Designing a minibinder against a DinB superfamily protein

This site on a DinB superfamily protein from Bacteroidota posed a problem of mixed chemistry. Arginines, histidines and a glutamate lay among aromatic and aliphatic side chains, so a binder had to accommodate charged, polar and greasy surfaces together. All structures and binding changes described here were a computational model's predictions, not observations.

Target sequence: MFVSILKKLYLRDLAKLRTEIELYKNEENLWHTEGDIANAAGNLCLHLVGNLNTYIGNVLGNTGYVRNRPLEFSSRNIPRADLLKSIDETIEMIATTLDQLSDEILSNEYPQIVMEQTVTTGYFLTHLSSHLMYHLGQINYHRRLLDKV

Starting binder, 93 residues: QVNFSLAQHEARAAIFEARADRLARGESPSGDEAEDYRSLDKALLWVMERLNEKQKAMEASGSASEAEKRRAKRIWKRLSEINSRVEMRAEFQ

The starting binder met the target mainly through its second and third helices. Each trial made swaps in the parent, meaning the best binder up to that point, and was compared with it.

The first trial, D41G/E49F/R85F, ranked far lower. In the parent's second helix, Asp41 had formed a salt bridge with target Arg69, and Glu49 had rested on target Pro70. Arg85, in the third helix, had paired with target Glu116. The variant had no reliable pose, plausibly because both charge pairs were removed, though no single swap could be blamed.

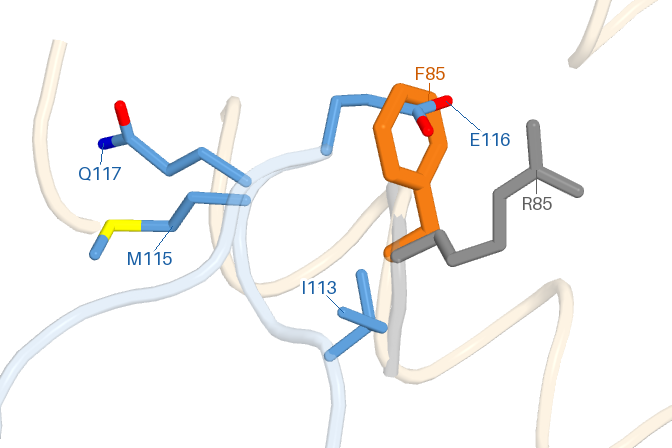
R85F overlaid on the parent's pose near target Met115 and Glu116, with the old side chain gray, the new one orange and target residues blue. Dashes in these pictures mark polar contacts in a single prediction; the discussion ignores those that don't recur across predictions.

With S84H/R89L, both in the third helix, predicted affinity rose. His84 kept the hydrogen bond that serine had made to target Gln112 and also packed against target Tyr55. Leu89 retained arginine's contact with target Met115, a suitably nonpolar partner, and reached Glu116. Either gain in packing could have helped, and both swaps were carried forward.

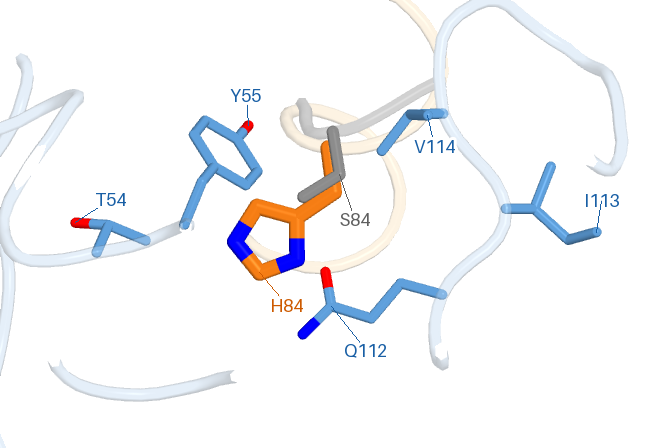
S84H beside target Thr54, Tyr55 and Gln112.

Predicted affinity fell sharply with M48F/E49M/E87I, and no dependable pose emerged. Binder Met48 and Glu49 had lain against target Pro70, with Glu49 also hydrogen-bonding to Ser74. Glu87, in the third helix, had bonded to target Tyr55 and formed salt bridges with Arg67 and Arg69. Isoleucine could supply none of that polar chemistry, a likely but unisolated cause.

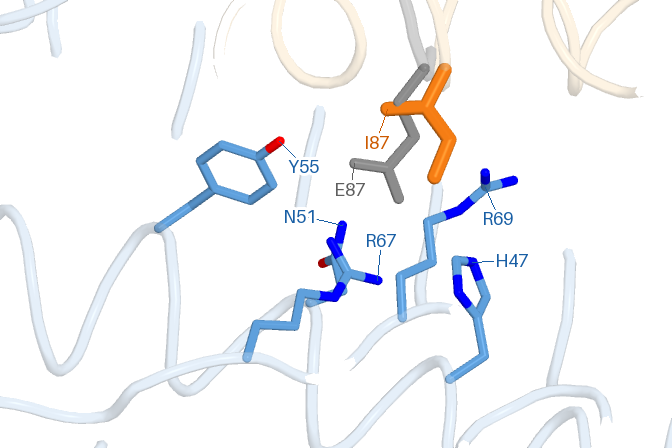
E87I among target Asn51, Tyr55, Arg67 and Arg69.

A34P/M88F/F92Y ranked higher and became the parent. Binder Met88 had occupied a pocket lined by target Tyr55, Met115, Phe124, His127 and Leu128. Phe88 kept those neighbors and added Asn51 and His131, suggesting that a flat ring filled the space better. Tyr92 stayed on target His127 and Tyr134 but lost phenylalanine's contact with His131. Loop position 34 made no lasting target contact as either residue. The credit could not be divided among the swaps.

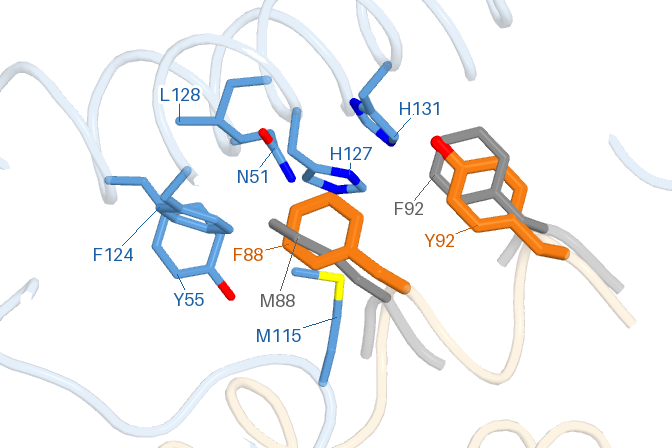
M88F and F92Y with target Tyr55, Met115, Phe124, His127 and His131.

A20K/N83E was expected to hurt badly. Ala20, in the binder's first helix, had only grazed target Glu116, while Asn83, in the third, had hydrogen-bonded to Arg69. Both new charges looked complementary to those neighbors, yet the model could not place the variant with confidence. The contacts did not explain why.

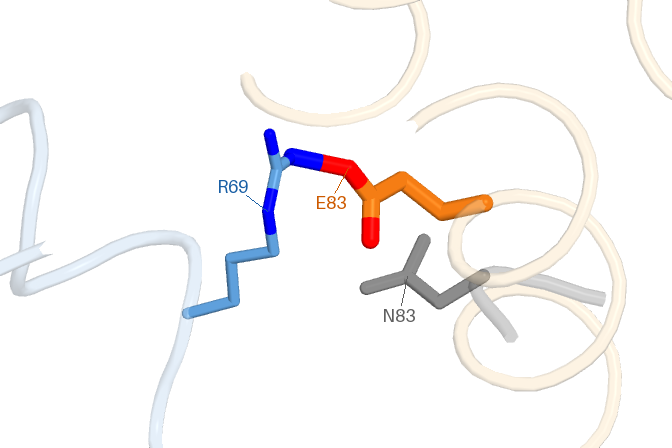
N83E next to target Arg69.

For L45F/Y92D, predicted affinity was lower. Leu45, in the binder's second helix, had packed against target Arg69, Pro70 and Phe73, and phenylalanine kept only Pro70 and Phe73. Asp92 gave up the contacts tyrosine had made with target His127 and Tyr134, probably because a short acid was a poor substitute against those rings.

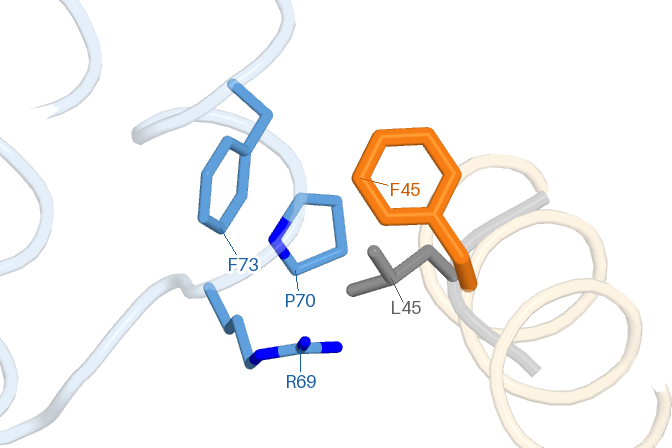
L45F beside target Arg69, Pro70 and Phe73.

E87K/L89W/E91G ranked far below the parent and yielded no trustworthy pose. Lys87 put a positive charge where glutamate had paired with target Arg67 and Arg69. Gly91 removed a third-helix carboxylate that had hydrogen-bonded to target His47, His131 and His135, and glycine also tends to destabilize helices. Trp89 added bulk where leucine had met target Met115 and Glu116. Any of these could have contributed.

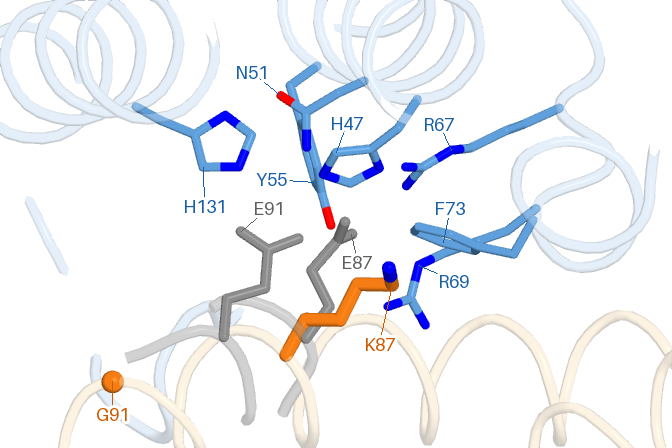
E91G and E87K overlaid on the parent's pose near target His47, Arg67, Arg69 and His131.

F88K/E91D brought a steep fall in predicted affinity, again without a credible pose. Lysine replaced the ring that had filled the largely nonpolar pocket around target Phe124 and Leu128, where burying a charge would be costly. Asp91 preserved the acid but shortened it, perhaps too much to reach the target histidines.

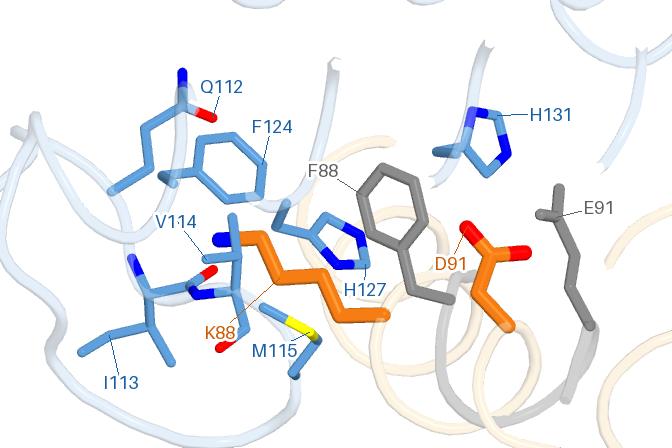
F88K and E91D overlaid on the parent's pose near target Met115, Phe124, His127 and His131.

Predicted affinity was also much lower for Y37H/E91L. Tyr37, in the binder's second helix, had leaned on target Glu116, and histidine did not maintain that contact. Leu91 still touched target His131 but could not hydrogen-bond to it, His47 or His135. Nonpolar packing appeared a poor exchange for those bonds, although the loss at position 37 confounded the comparison.

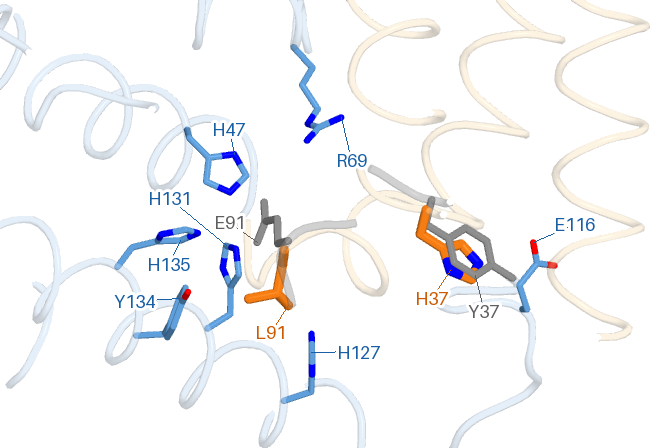
E91L and Y37H with target His47, Glu116, His131 and His135.

N52Y/N83S was expected to help. In the second helix, Tyr52 traded asparagine's hydrogen bond to target Asn68 for packing against Asn68 and Leu71. Ser83 preserved the hydrogen bond to target Arg69 with a smaller side chain, though it no longer packed there. The ring's broader surface was a plausible source of the gain, and both swaps passed into the parent.

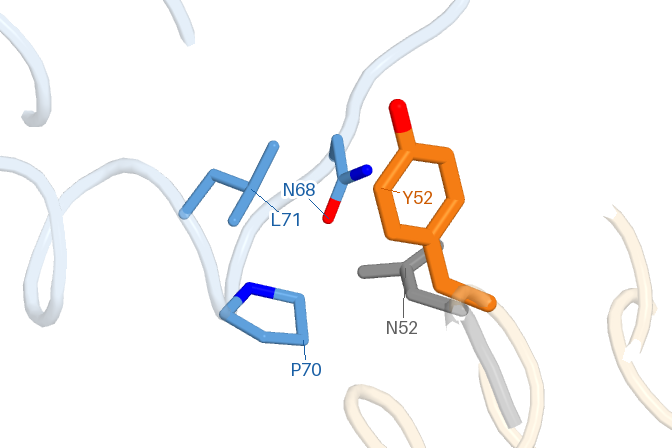
N52Y beside target Asn68, Pro70 and Leu71.

Y37D/F88M ranked much lower. Asp37 lost tyrosine's contact with target Glu116 and may have been repelled by that acid. Met88 still touched target Tyr55, Met115 and Phe124, but no longer Asn51, His127, Leu128 or His131. New backbone hydrogen bonds from the binder's C-terminal end to target Tyr134 and Gln138 evidently did not compensate.

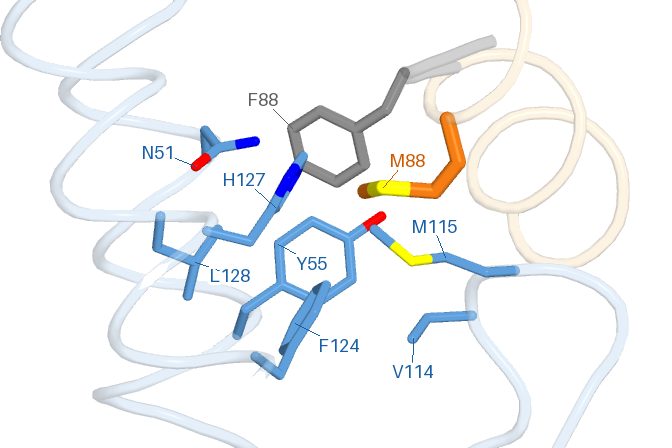
F88M among target Tyr55, Met115, Phe124 and His127.

With A20N/H84Y, predicted affinity fell a long way. Tyr84 packed against target Thr54, Tyr55 and Gln112 but lacked the Gln112 hydrogen bond that both serine and histidine had made. Asn20 had no lasting target contact, and binder Ala24 and Tyr37 both came away from target Glu116. Either the missing bond or a disturbance around the first helix could have been responsible.

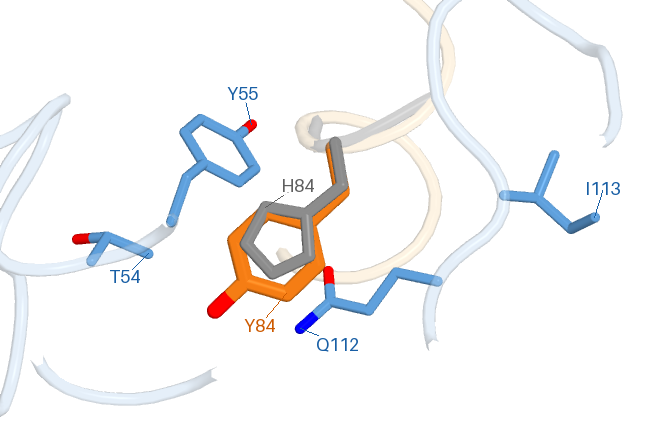
H84Y beside target Thr54, Tyr55 and Gln112.

F88W/E91T was expected to hurt. Trp88 retained all of phenylalanine's pocket neighbors and added a hydrogen bond to target Tyr55, so the larger ring seemed to fit. Thr91, however, only brushed target His131 and lost glutamate's bonds to the histidine cluster. That loss was the more visible explanation, leaving the merit of tryptophan unresolved.

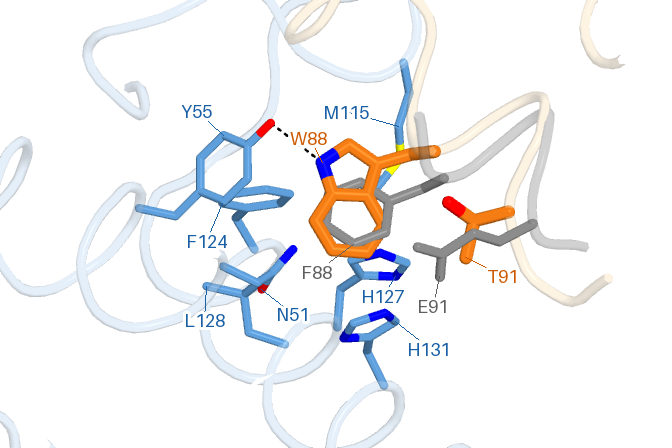
F88W and E91T with target Tyr55, Phe124, His127 and His131.

D41N/S83D ranked lower. The swaps effectively moved a negative charge around target Arg69: binder position 41 went from a salt bridge to a hydrogen bond, and position 83 did the reverse. Binder Tyr37 also lost contact with target Glu116. The result suggested that the placement of the acid mattered, beyond simply having a salt bridge.

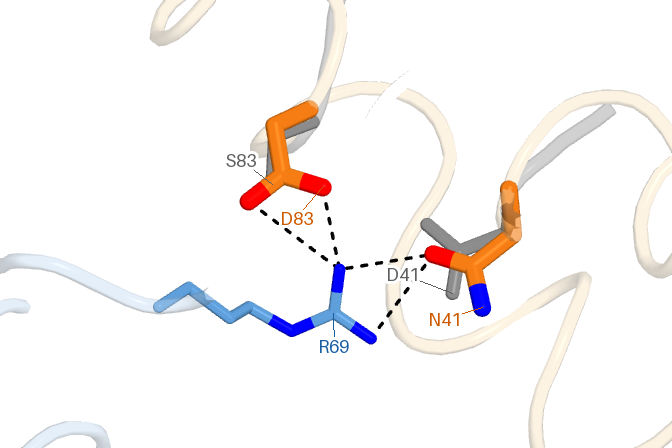
S83D and D41N around target Arg69.

Under Y52Q/F88M, predicted affinity fell. Gln52 restored a hydrogen bond to target Asn68 but gave up the ring's packing on Asn68 and Leu71. Met88 remained in the pocket without reaching target Asn51 or His131, and binder Glu87 lost its bond to Asn51. This was consistent with aromatic residues suiting both positions, though neither was tested alone.

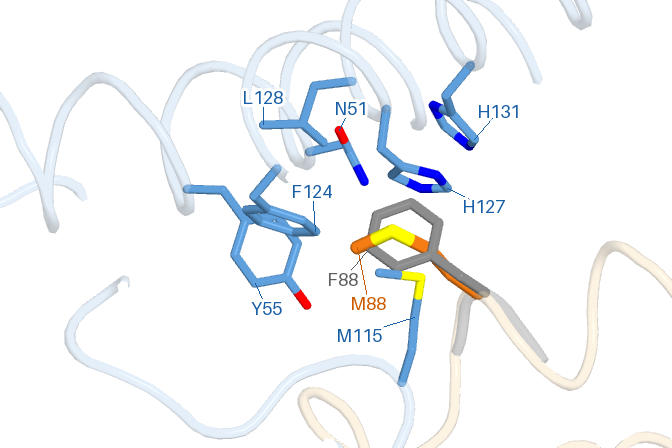
F88M among target Asn51, Tyr55, Met115, Phe124 and His131.

For E87R/E91W, predicted affinity was far lower. Arg87 still hydrogen-bonded to target Tyr55, but it placed a like charge beside Arg67 and Arg69 where salt bridges had been. Trp91 packed on target His127, His131 and Tyr134 while forfeiting glutamate's hydrogen bonds. The added surface apparently could not offset the loss of both acids.

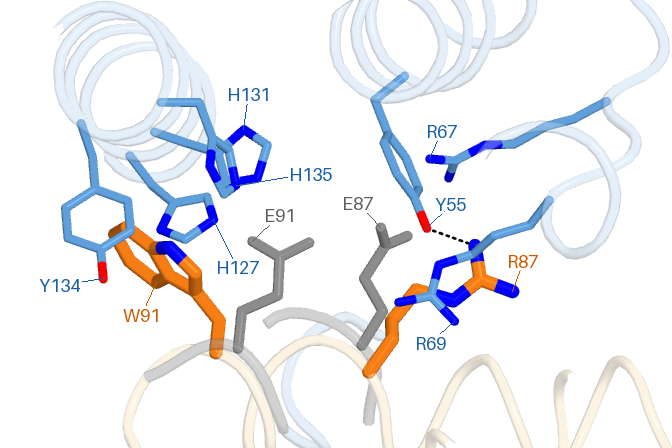
E87R and E91W with target Arg67, Arg69, His127, His131 and Tyr134.

The best design overall was the parent established by N52Y/N83S, which carried A34P/N52Y/N83S/S84H/M88F/R89L/F92Y relative to the start. It ranked far higher than the starting binder, and its interface was modelled with confidence.

Final binder: QVNFSLAQHEARAAIFEARADRLARGESPSGDEPEDYRSLDKALLWVMERLYEKQKAMEASGSASEAEKRRAKRIWKRLSEISHRVEFLAEYQ

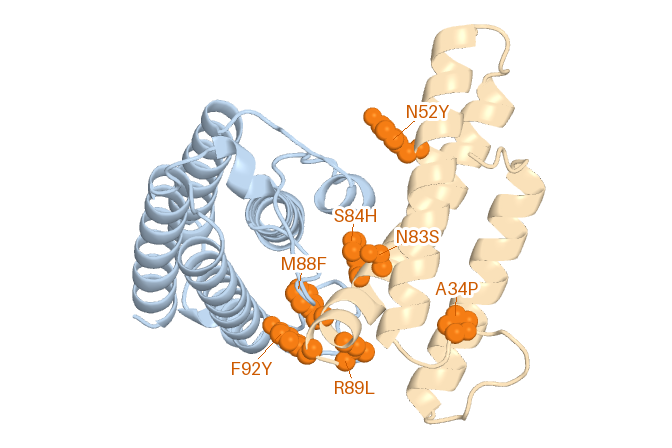
The whole final complex, with the target pale blue, the binder pale orange and side chains that differ from the start as orange spheres.

Because swaps always came in groups, the preferences at individual positions remained inferences. The predictions favored a third helix that placed an aromatic ring, Phe88, in the target's Tyr55/Met115/Phe124/Leu128 pocket, between two glutamates. Binder Glu87 served target Arg67 and Arg69, and Glu91 served His47, His131 and His135. Every variant that replaced either glutamate ranked lower.

Around that core, the predictions favored binder Asp41 and a neutral hydrogen-bonding residue at 83 facing target Arg69, with His84 bonding to Gln112. Binder Arg85 and Tyr37 lay against target Glu116, and Leu89 against Met115. Leu45, Met48 and Glu49 covered target Pro70, while rings at 52 and 92 met Leu71 and Tyr134, respectively. The changes to avoid, on this computed evidence, were a positive charge at 87, a charged or more slender side chain at 88, an acid at 37, 83 or 92, larger polar residues at 20, and added bulk that cost an existing hydrogen bond to target Gln112 or the histidine cluster.